Mutational analysis of a nanobody designed against a RapZ C-terminal domain-containing protein

The target is a RapZ C-terminal domain-containing protein from Streptomycetaceae.

Target sequence: MHPIRLISFGYLHLKGGPPPTADRVEDVRDRLRDPAAARDILDLDGLDPRVQRIVLNTPGARELIDNLADYAGLPAGPRRIAIGCAGGRHRASGLTEILARELRDRGHQVEVEHLHVHLPRVLKNSDR

Starting nanobody, numbered sequentially along the chain: QVQLQESGGGLVQAGGSLRLSCAASGSDISRKDVGWYRQAPGKQRELVAAITGVGSTSYANSVKGRFTISRDNAANTVYLQMNSLKPEDTAVYYCNVTEWKGLDISGEYWGQGTQVTVSS

This is the structural model for those sequences.
Amino acid sequence: MHPIRLISFGYLHLKGGPPPTADRVEDVRDRLRDPAAARDILDLDGLDPRVQRIVLNTPGARELIDNLADYAGLPAGPRRIAIGCAGGRHRASGLTEILARELRDRGHQVEVEHLHVHLPRVLKNSDR
Amino acid sequence: QVQLQESGGGLVQAGGSLRLSCAASGSDISRKDVGWYRQAPGKQRELVAAITGVGSTSYANSVKGRFTISRDNAANTVYLQMNSLKPEDTAVYYCNVTEWKGLDISGEYWGQGTQVTVSS
């Protein structure tokens, strides 16, 4: 039994390059509201339970997690899932940790890699 | 119920080191999210370091490179190694454990805190 590999990343850190190699790439930039707009969590990242709770309260986030976890459990399901948001610090890292916990609760072995969560923010006026 | 006991605080000269411990009883915290927070007089409590149930770590910018969070599952204990301490690190340090049931937080537990005082 091979572990399910989960990867978080920020599209702004790719500098126009391709997303990480994965069987499934989930782009949440335009589908989930950016919680960092609330400034109270600007200096936090998605490893903090407060950020994870805020992300989970975003419309569609819980359903996305349930669907990805169901998909990963299928015989033909992905072995590598990459989740990307604009900066990789809040939504992507938070959802990745949440999905990792859900998959482990379902009995899967899970490995997590956060590519960009520790990097300085990349500021861009056109994303939203 | 999870009970948390912090220890390892004290008075230390600037540049010194301390290791804080957060020992848990009443539940296994090996797969739970654990954070170290600190609060100086007159300031809001702030996150210092976190380690998730899957082992991912993060740090506040003010402590990166100086502090290290780690977990010893056999001892049911989380540590904060604090090196190169500065007077501005003076605070009460608290351990926090967050439990999840599915996608909902089912419990949140705090220790009593341990005082860290860094003299110049």

All structures and changes in binding described here come from computation, not from measurement.

(1) G53L/S56H is predicted to be far worse than the starting nanobody, which remains the parent sequence. In the binder's CDR2, the Gly53 backbone hydrogen-bonds to target Arg104, while Ser56 rests against target Leu47 and hydrogen-bonds to target Glu97 and His114. The variant cannot be placed reliably on the target. Larger side chains may crowd this closely fitted loop, though either mutation could be responsible.

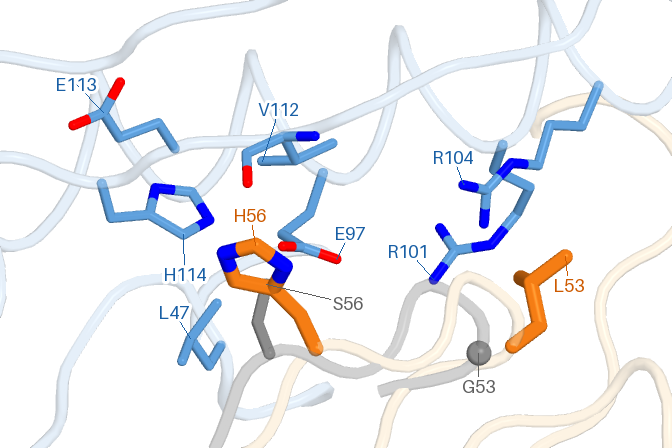
G53L and S56H near target Leu47, Glu97, Arg104 and His114, with old side chains in gray, new ones in orange and target residues in blue. Each close-up shows one of several predicted models, with close polar atoms joined by dashes; some don't hold up in repeat predictions, and the text doesn't count them.

(2) For S56W/S58Y, we would expect binding to be much weaker than that of the parent sequence. Binder Ser58, also in CDR2, hydrogen-bonds to target Asp45 and shares target Leu47 with Ser56. With both serines replaced, no dependable complex emerges, perhaps because aromatic rings cannot reproduce the short-range bonds of two small hydroxyl groups.

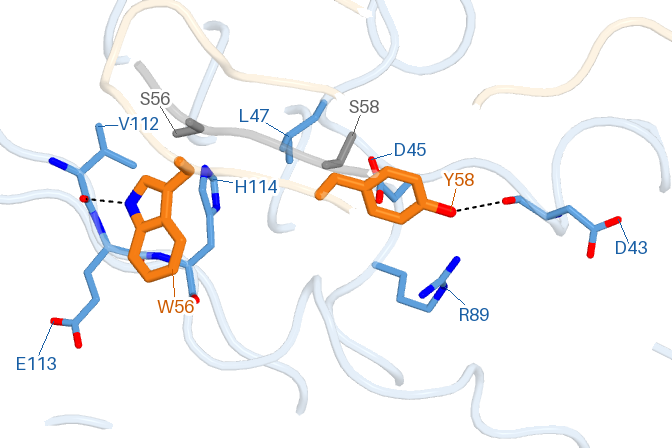
S56W and S58Y beside target Asp45, Leu47 and His114.

(3) With S56D/L103T, the model suggests that the nanobody binds far less avidly. Leu103 in CDR3 ordinarily lies against target Leu56, Arg62 and Ile65, with a backbone hydrogen bond to that arginine. The variant's position is uncertain, but threonine would offer this patch less nonpolar surface, and Asp56 could repel target Glu97.

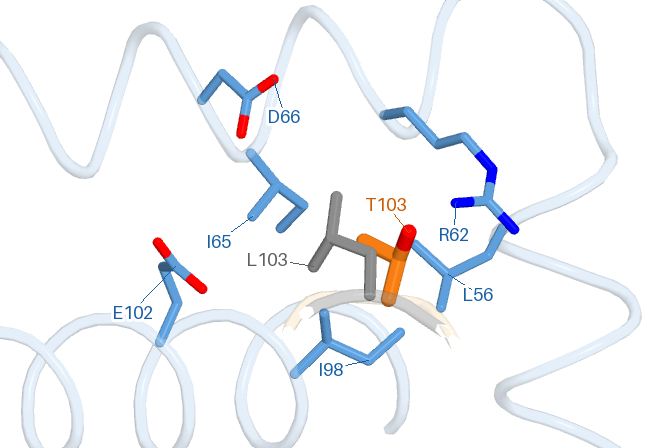
L103T superimposed on the parent's pose, near target Leu56, Arg62 and Ile65.

(4) The prediction for D33Q/T57W is worse binding. In CDR1, Gln33 keeps the contact of Asp33 with target Pro49 but exchanges a salt bridge to target Arg101 for a hydrogen bond to the backbone of target Leu47. Binder Thr57 only grazes target Leu47 and His118, whereas Trp57 makes a backbone hydrogen bond to the histidine. The new bonds apparently fail to offset the lost charge pair or the added bulk.

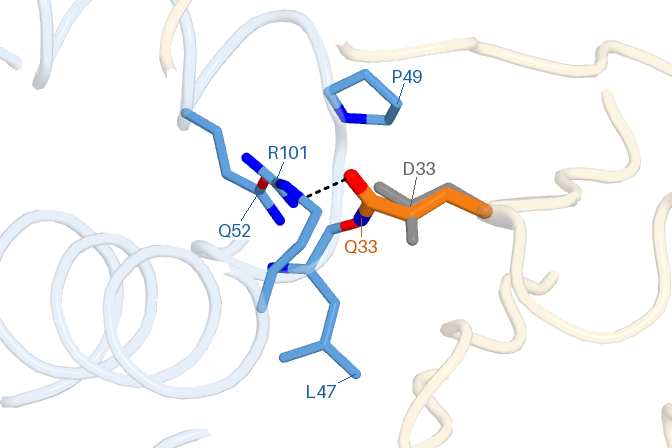
D33Q among target Leu47, Pro49, Gln52 and Arg101.

(5) For R31G/T52V, we would expect much weaker binding. Binder Arg31 lies against the similarly charged target Arg104, and binder Thr52 contacts target Leu47 and hydrogen-bonds to target Glu97. No credible arrangement is found for the variant. Valine resembles threonine in shape but lacks its hydroxyl, so losing that bond is a plausible cause, although glycine could also loosen CDR1.

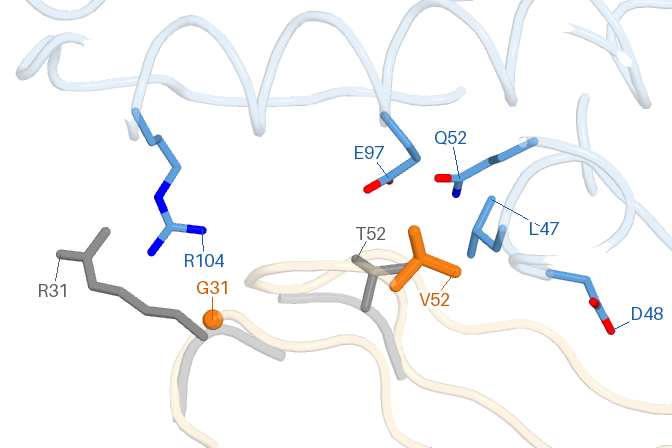
R31G and T52V overlaid on the parent's pose, with target Leu47, Glu97 and Arg104.

(6) With T52P/L103V, the nanobody is predicted to bind far less avidly. Again, the model settles on no reliable complex. Proline removes the hydroxyl that bonds to target Glu97 and constrains the CDR2 backbone, while the shorter Val103 may fall short of target Leu56 and Ile65.

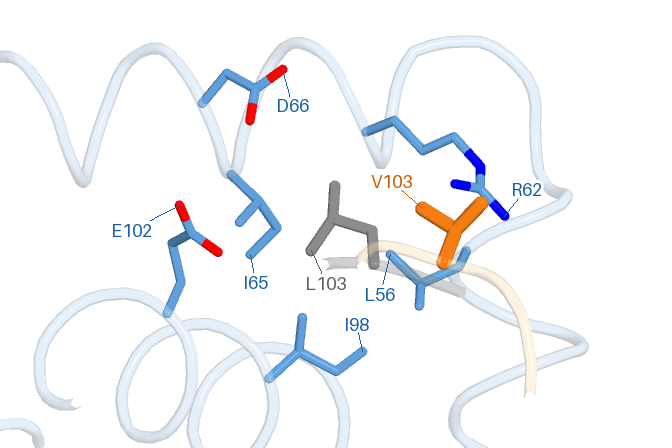
L103V placed on the parent's pose, facing target Leu56, Arg62 and Ile65.

(7) V54Y/I105V is computed to be far worse. Binder Val54 touches target Arg104 and Val112, but Tyr54 retains only the arginine. In CDR3, Val105 meets target Arg53 as isoleucine does. Elsewhere, binder Glu108 gains a salt bridge to target Arg53, binder Arg31 leaves target Arg104, and binder Thr52 loses its hydrogen bond to target Glu97, which suggests that the ring disturbs the seating of CDR2.

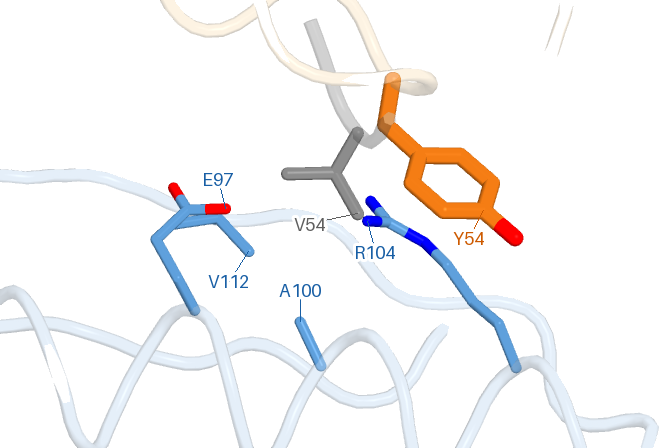
V54Y beside target Glu97, Ala100, Arg104 and Val112.

(8) For S58T/T98I, we would expect weaker binding. Binder Thr58 preserves the serine's interactions and fits more closely against target Asp45, and Ile98 in CDR3 touches target Pro49 as threonine does. The framework's own Leu47 loses contact with target Leu44, but these small differences do not clearly explain the decline.

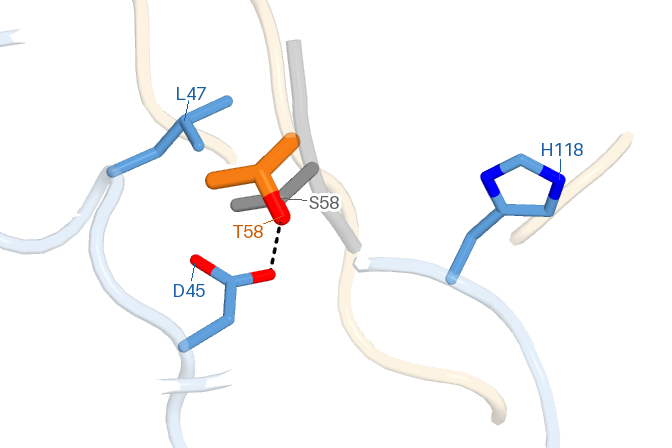
S58T with target Asp45, Leu47 and His118.

(9) With S56V/I105D, the modelled nanobody binds far less avidly. Its orientation on the target is unresolved. Valine cannot make the hydrogen bonds from position 56 to target Glu97 and His114, and any attraction between binder Asp105 and target Arg53, the isoleucine's former partner, appears insufficient to compensate.

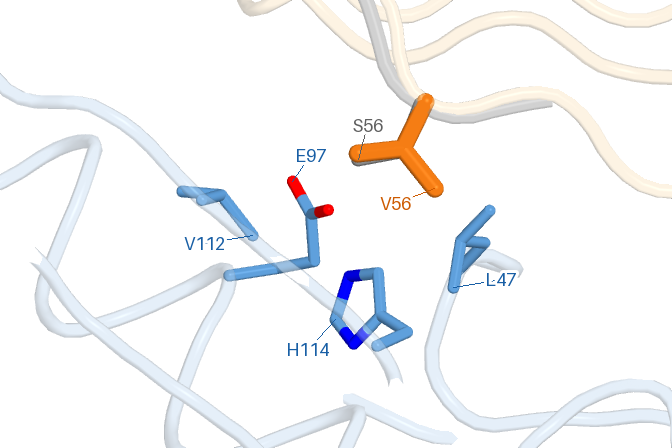
S56V superimposed on the parent's pose, among target Leu47, Glu97, Val112 and His114.

(10) The prediction for S56R/L103R is far worse binding. Binder Arg56 still touches target Leu47 but lacks the serine's hydrogen bonds. Binder Arg103 leaves target Leu56 and forms a salt bridge to target Asp66 and a backbone hydrogen bond to target Glu102, yet lies near the positive target Arg62. The nanobody shifts, and its Lys101 and Glu108 pair with target Asp105 and Arg53, respectively. Extra salt bridges seem a poor substitute for the original fit.

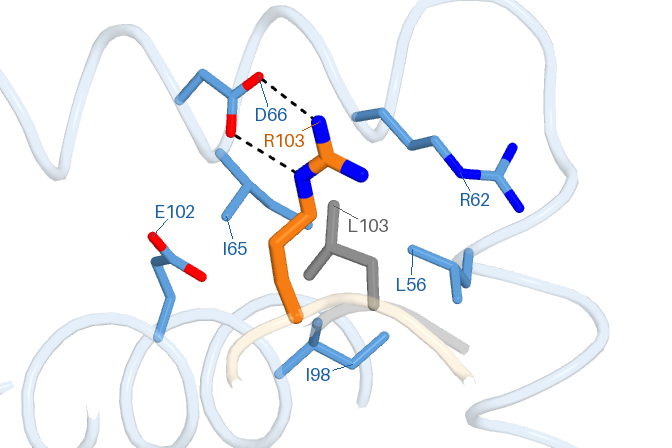
L103R near target Arg62, Ile65, Asp66 and Glu102.

(11) For V54D/S56N, we would expect much weaker binding. No trustworthy geometry is obtained. Asp54 might attract target Arg104, but it replaces a nonpolar partner of target Val112 with a charge near target Glu97. Asn56, though polar, may be too long to reproduce the serine's bonds.

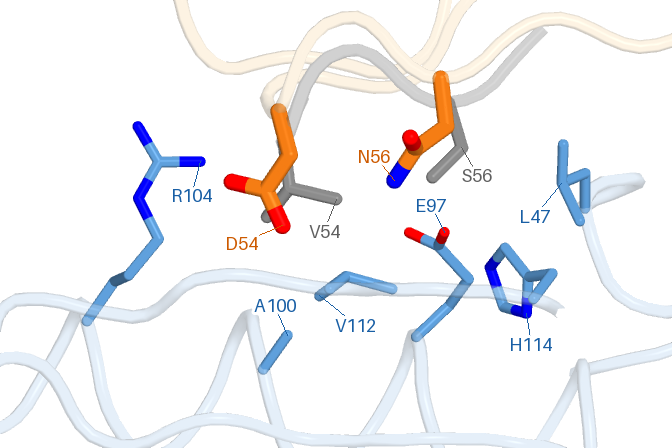
V54D and S56N overlaid on the parent's pose, with target Glu97, Arg104, Val112 and His114.

(12) With R31T/S58K, the prediction is that the nanobody binds more avidly, and this variant becomes the parent sequence. Thr31 removes a positive charge beside target Arg104, stays in contact with it and adds a backbone hydrogen bond. Lys58 replaces the hydrogen bond to target Asp45 with a salt bridge while still touching target Leu47. Better charge matching at either site could explain the gain, which comes although binder Asp33 loses its bridge to target Arg101 and framework Leu47 parts from target Leu44 and Asp48.

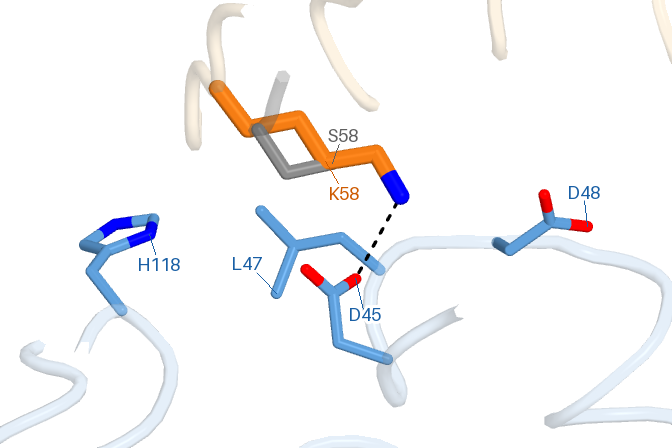
S58K beside target Asp45, Leu47 and Asp48.

(13) T31D/T98Y is predicted to be worse than the new parent sequence. Although its charge complements target Arg104, binder Asp31 holds no stable contact with the target. Tyr98 simply maintains the contact with target Pro49, and binder Val54 gains contact with target Arg104 and Val112. The cost may lie in the lost Thr31 interactions or in accommodating the ring.

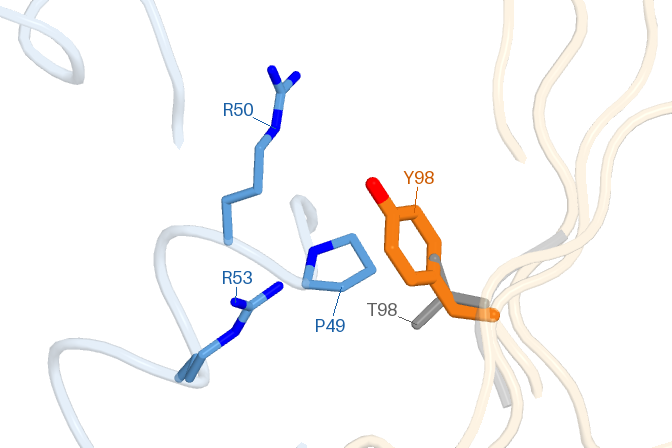
T98Y near target Pro49, Arg50 and Arg53.

(14) For D33A/D104Q, we would expect much weaker binding. Binder Ala33 scarcely reaches target Pro49, and the neutral Gln104 in CDR3 gives up the salt bridge to target Arg62, leaving only a glancing contact. Binder Thr31 also leaves target Arg104, while Val54 settles against target Arg104 and Val112. Weakening two separate attachment points probably accounts for the result.

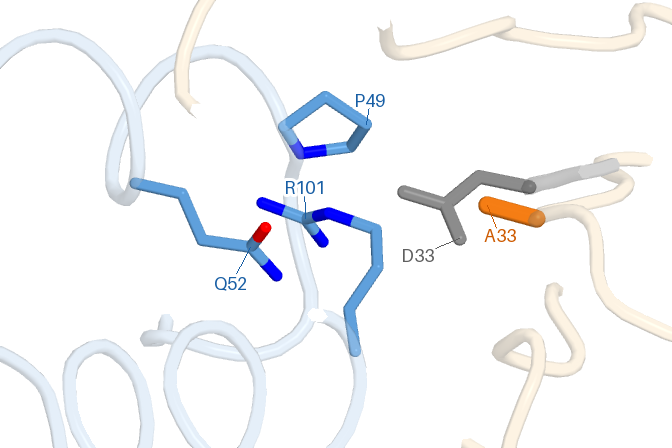
D33A with target Pro49, Gln52 and Arg101.

(15) With D33Y/D104E, the model suggests more avid binding, and both mutations join the parent sequence. Tyr33 keeps the contact with target Pro49, and Glu104 keeps the salt bridge to target Arg62. At target Arg104, binder Val54 gains contact as Thr31 loses it. Aromatic rings often stack well on proline, and glutamate's extra reach may ease the charge pairing, but the unchanged partners do not reveal which mutation helps.

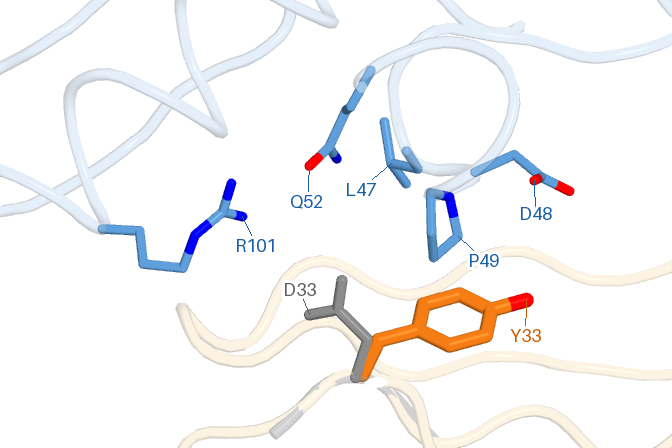
D33Y among target Leu47, Pro49, Gln52 and Arg101.

(16) S56W/W100P is computed to be far worse. Trp100 in CDR3 normally spans target Pro49, Gln52, Leu56 and Arg101, a surface that proline could hardly cover, and Trp56 removes the hydroxyl bonded to target Glu97. Either loss might explain why the variant has no well-defined binding mode.

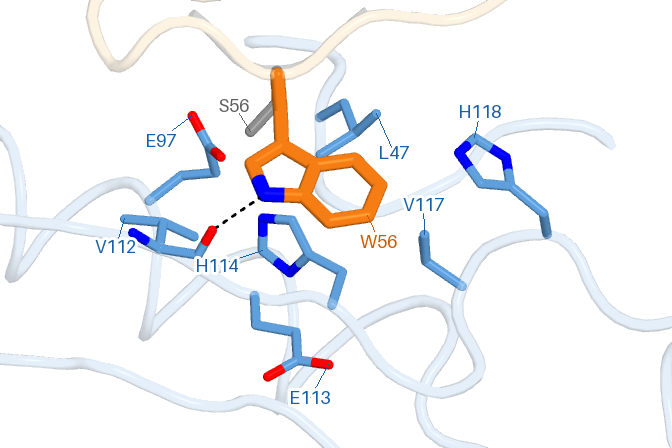
S56W near target Leu47, Glu97 and His114.

(17) For K58S/L103Y, we would expect stronger binding, and the variant becomes the parent sequence. Tyr103 retains the leucine's contacts with target Leu56 and Arg62, extends to target Ile65, Asp66 and Ile98, and hydrogen-bonds to the aspartate. The restored Ser58 hydrogen-bonds to target Asp45, giving up the salt bridge and the contact with target Leu47. Framework Lys64 gains a hydrogen bond to the backbone of target His118, while binder Val54 leaves target Ala100. Tyrosine's fit to a nonpolar patch with an acidic edge is a plausible explanation, though its effect is not isolated.

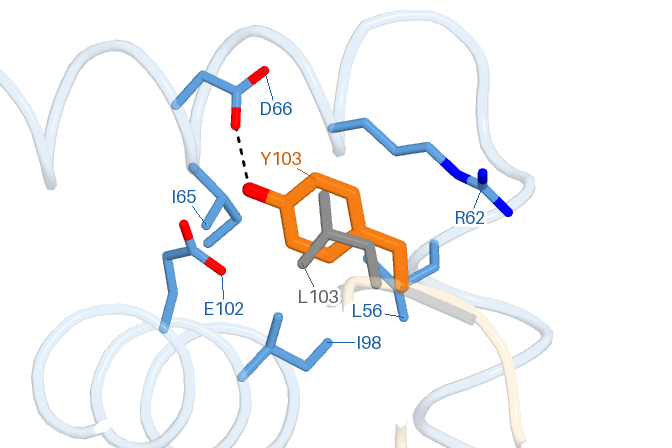
L103Y with target Leu56, Arg62, Ile65, Asp66 and Ile98.

(18) With Y33D/T98D, the nanobody is predicted to bind far less avidly. Asp33 recovers the salt bridge to target Arg101 but loses contact with target Pro49, which binder Asp98 still touches. Binder Trp100 also loses contact with target Arg53. Two carboxylates near the nonpolar proline may be costly to strip of water and may repel each other.

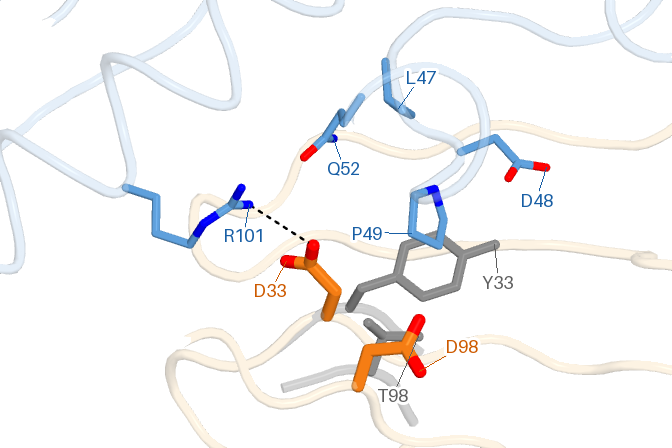
Y33D and T98D around target Asp48, Pro49 and Arg101.

The best design overall is variant 17, which carries R31T/D33Y/L103Y/D104E relative to the starting nanobody. It is predicted to bind far better than the start, and its interface is modelled with confidence.

Final sequence: QVQLQESGGGLVQAGGSLRLSCAASGSDISTKYVGWYRQAPGKQRELVAAITGVGSTSYANSVKGRFTISRDNAANTVYLQMNSLKPEDTAVYYCNVTEWKGYEISGEYWGQGTQVTVSS

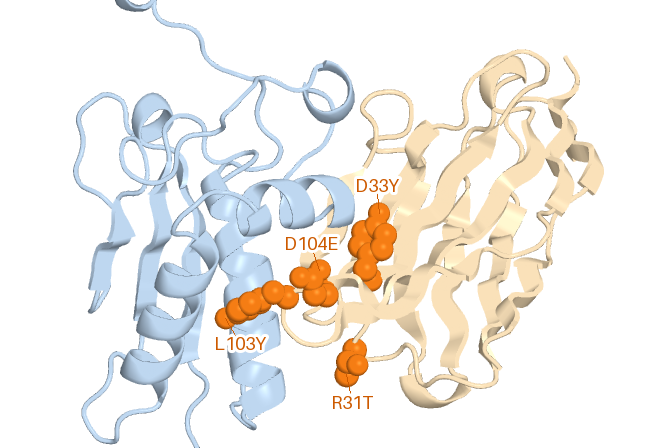
The whole final complex, with the target in pale blue, the binder in pale orange and side chains that differ from the start as orange spheres.

Against this target, the predictions favor a compact CDR2. Binder Thr52 and Ser56 supply small hydroxyl groups to target Glu97, with Ser56 also reaching target His114. Binder Gly53 and Val54 fit against target Arg104, and the valine also meets target Val112. Every variant altering one of these four positions fares far worse, although each carries two mutations. Position 58 is more tolerant, since serine and lysine both engage target Asp45 in improved designs.

Large aromatic side chains are favored in the other loops: Tyr33 against target Pro49, Trp100 across the neighboring helical surface, and Tyr103 between target Leu56, Ile65 and Ile98, where it can bond to target Asp66. The best design also pairs an acidic residue at 104 with target Arg62, keeps Ile105 against target Arg53, and has a neutral threonine at 31, which avoids a like charge near target Arg104 but makes no lasting contact. The predictions argue against bulky or charged replacements at binder positions 52 to 54 and 56, against exchanging Thr98 for a larger or acidic residue, and against gaining salt bridges at the expense of close packing and existing hydrogen bonds.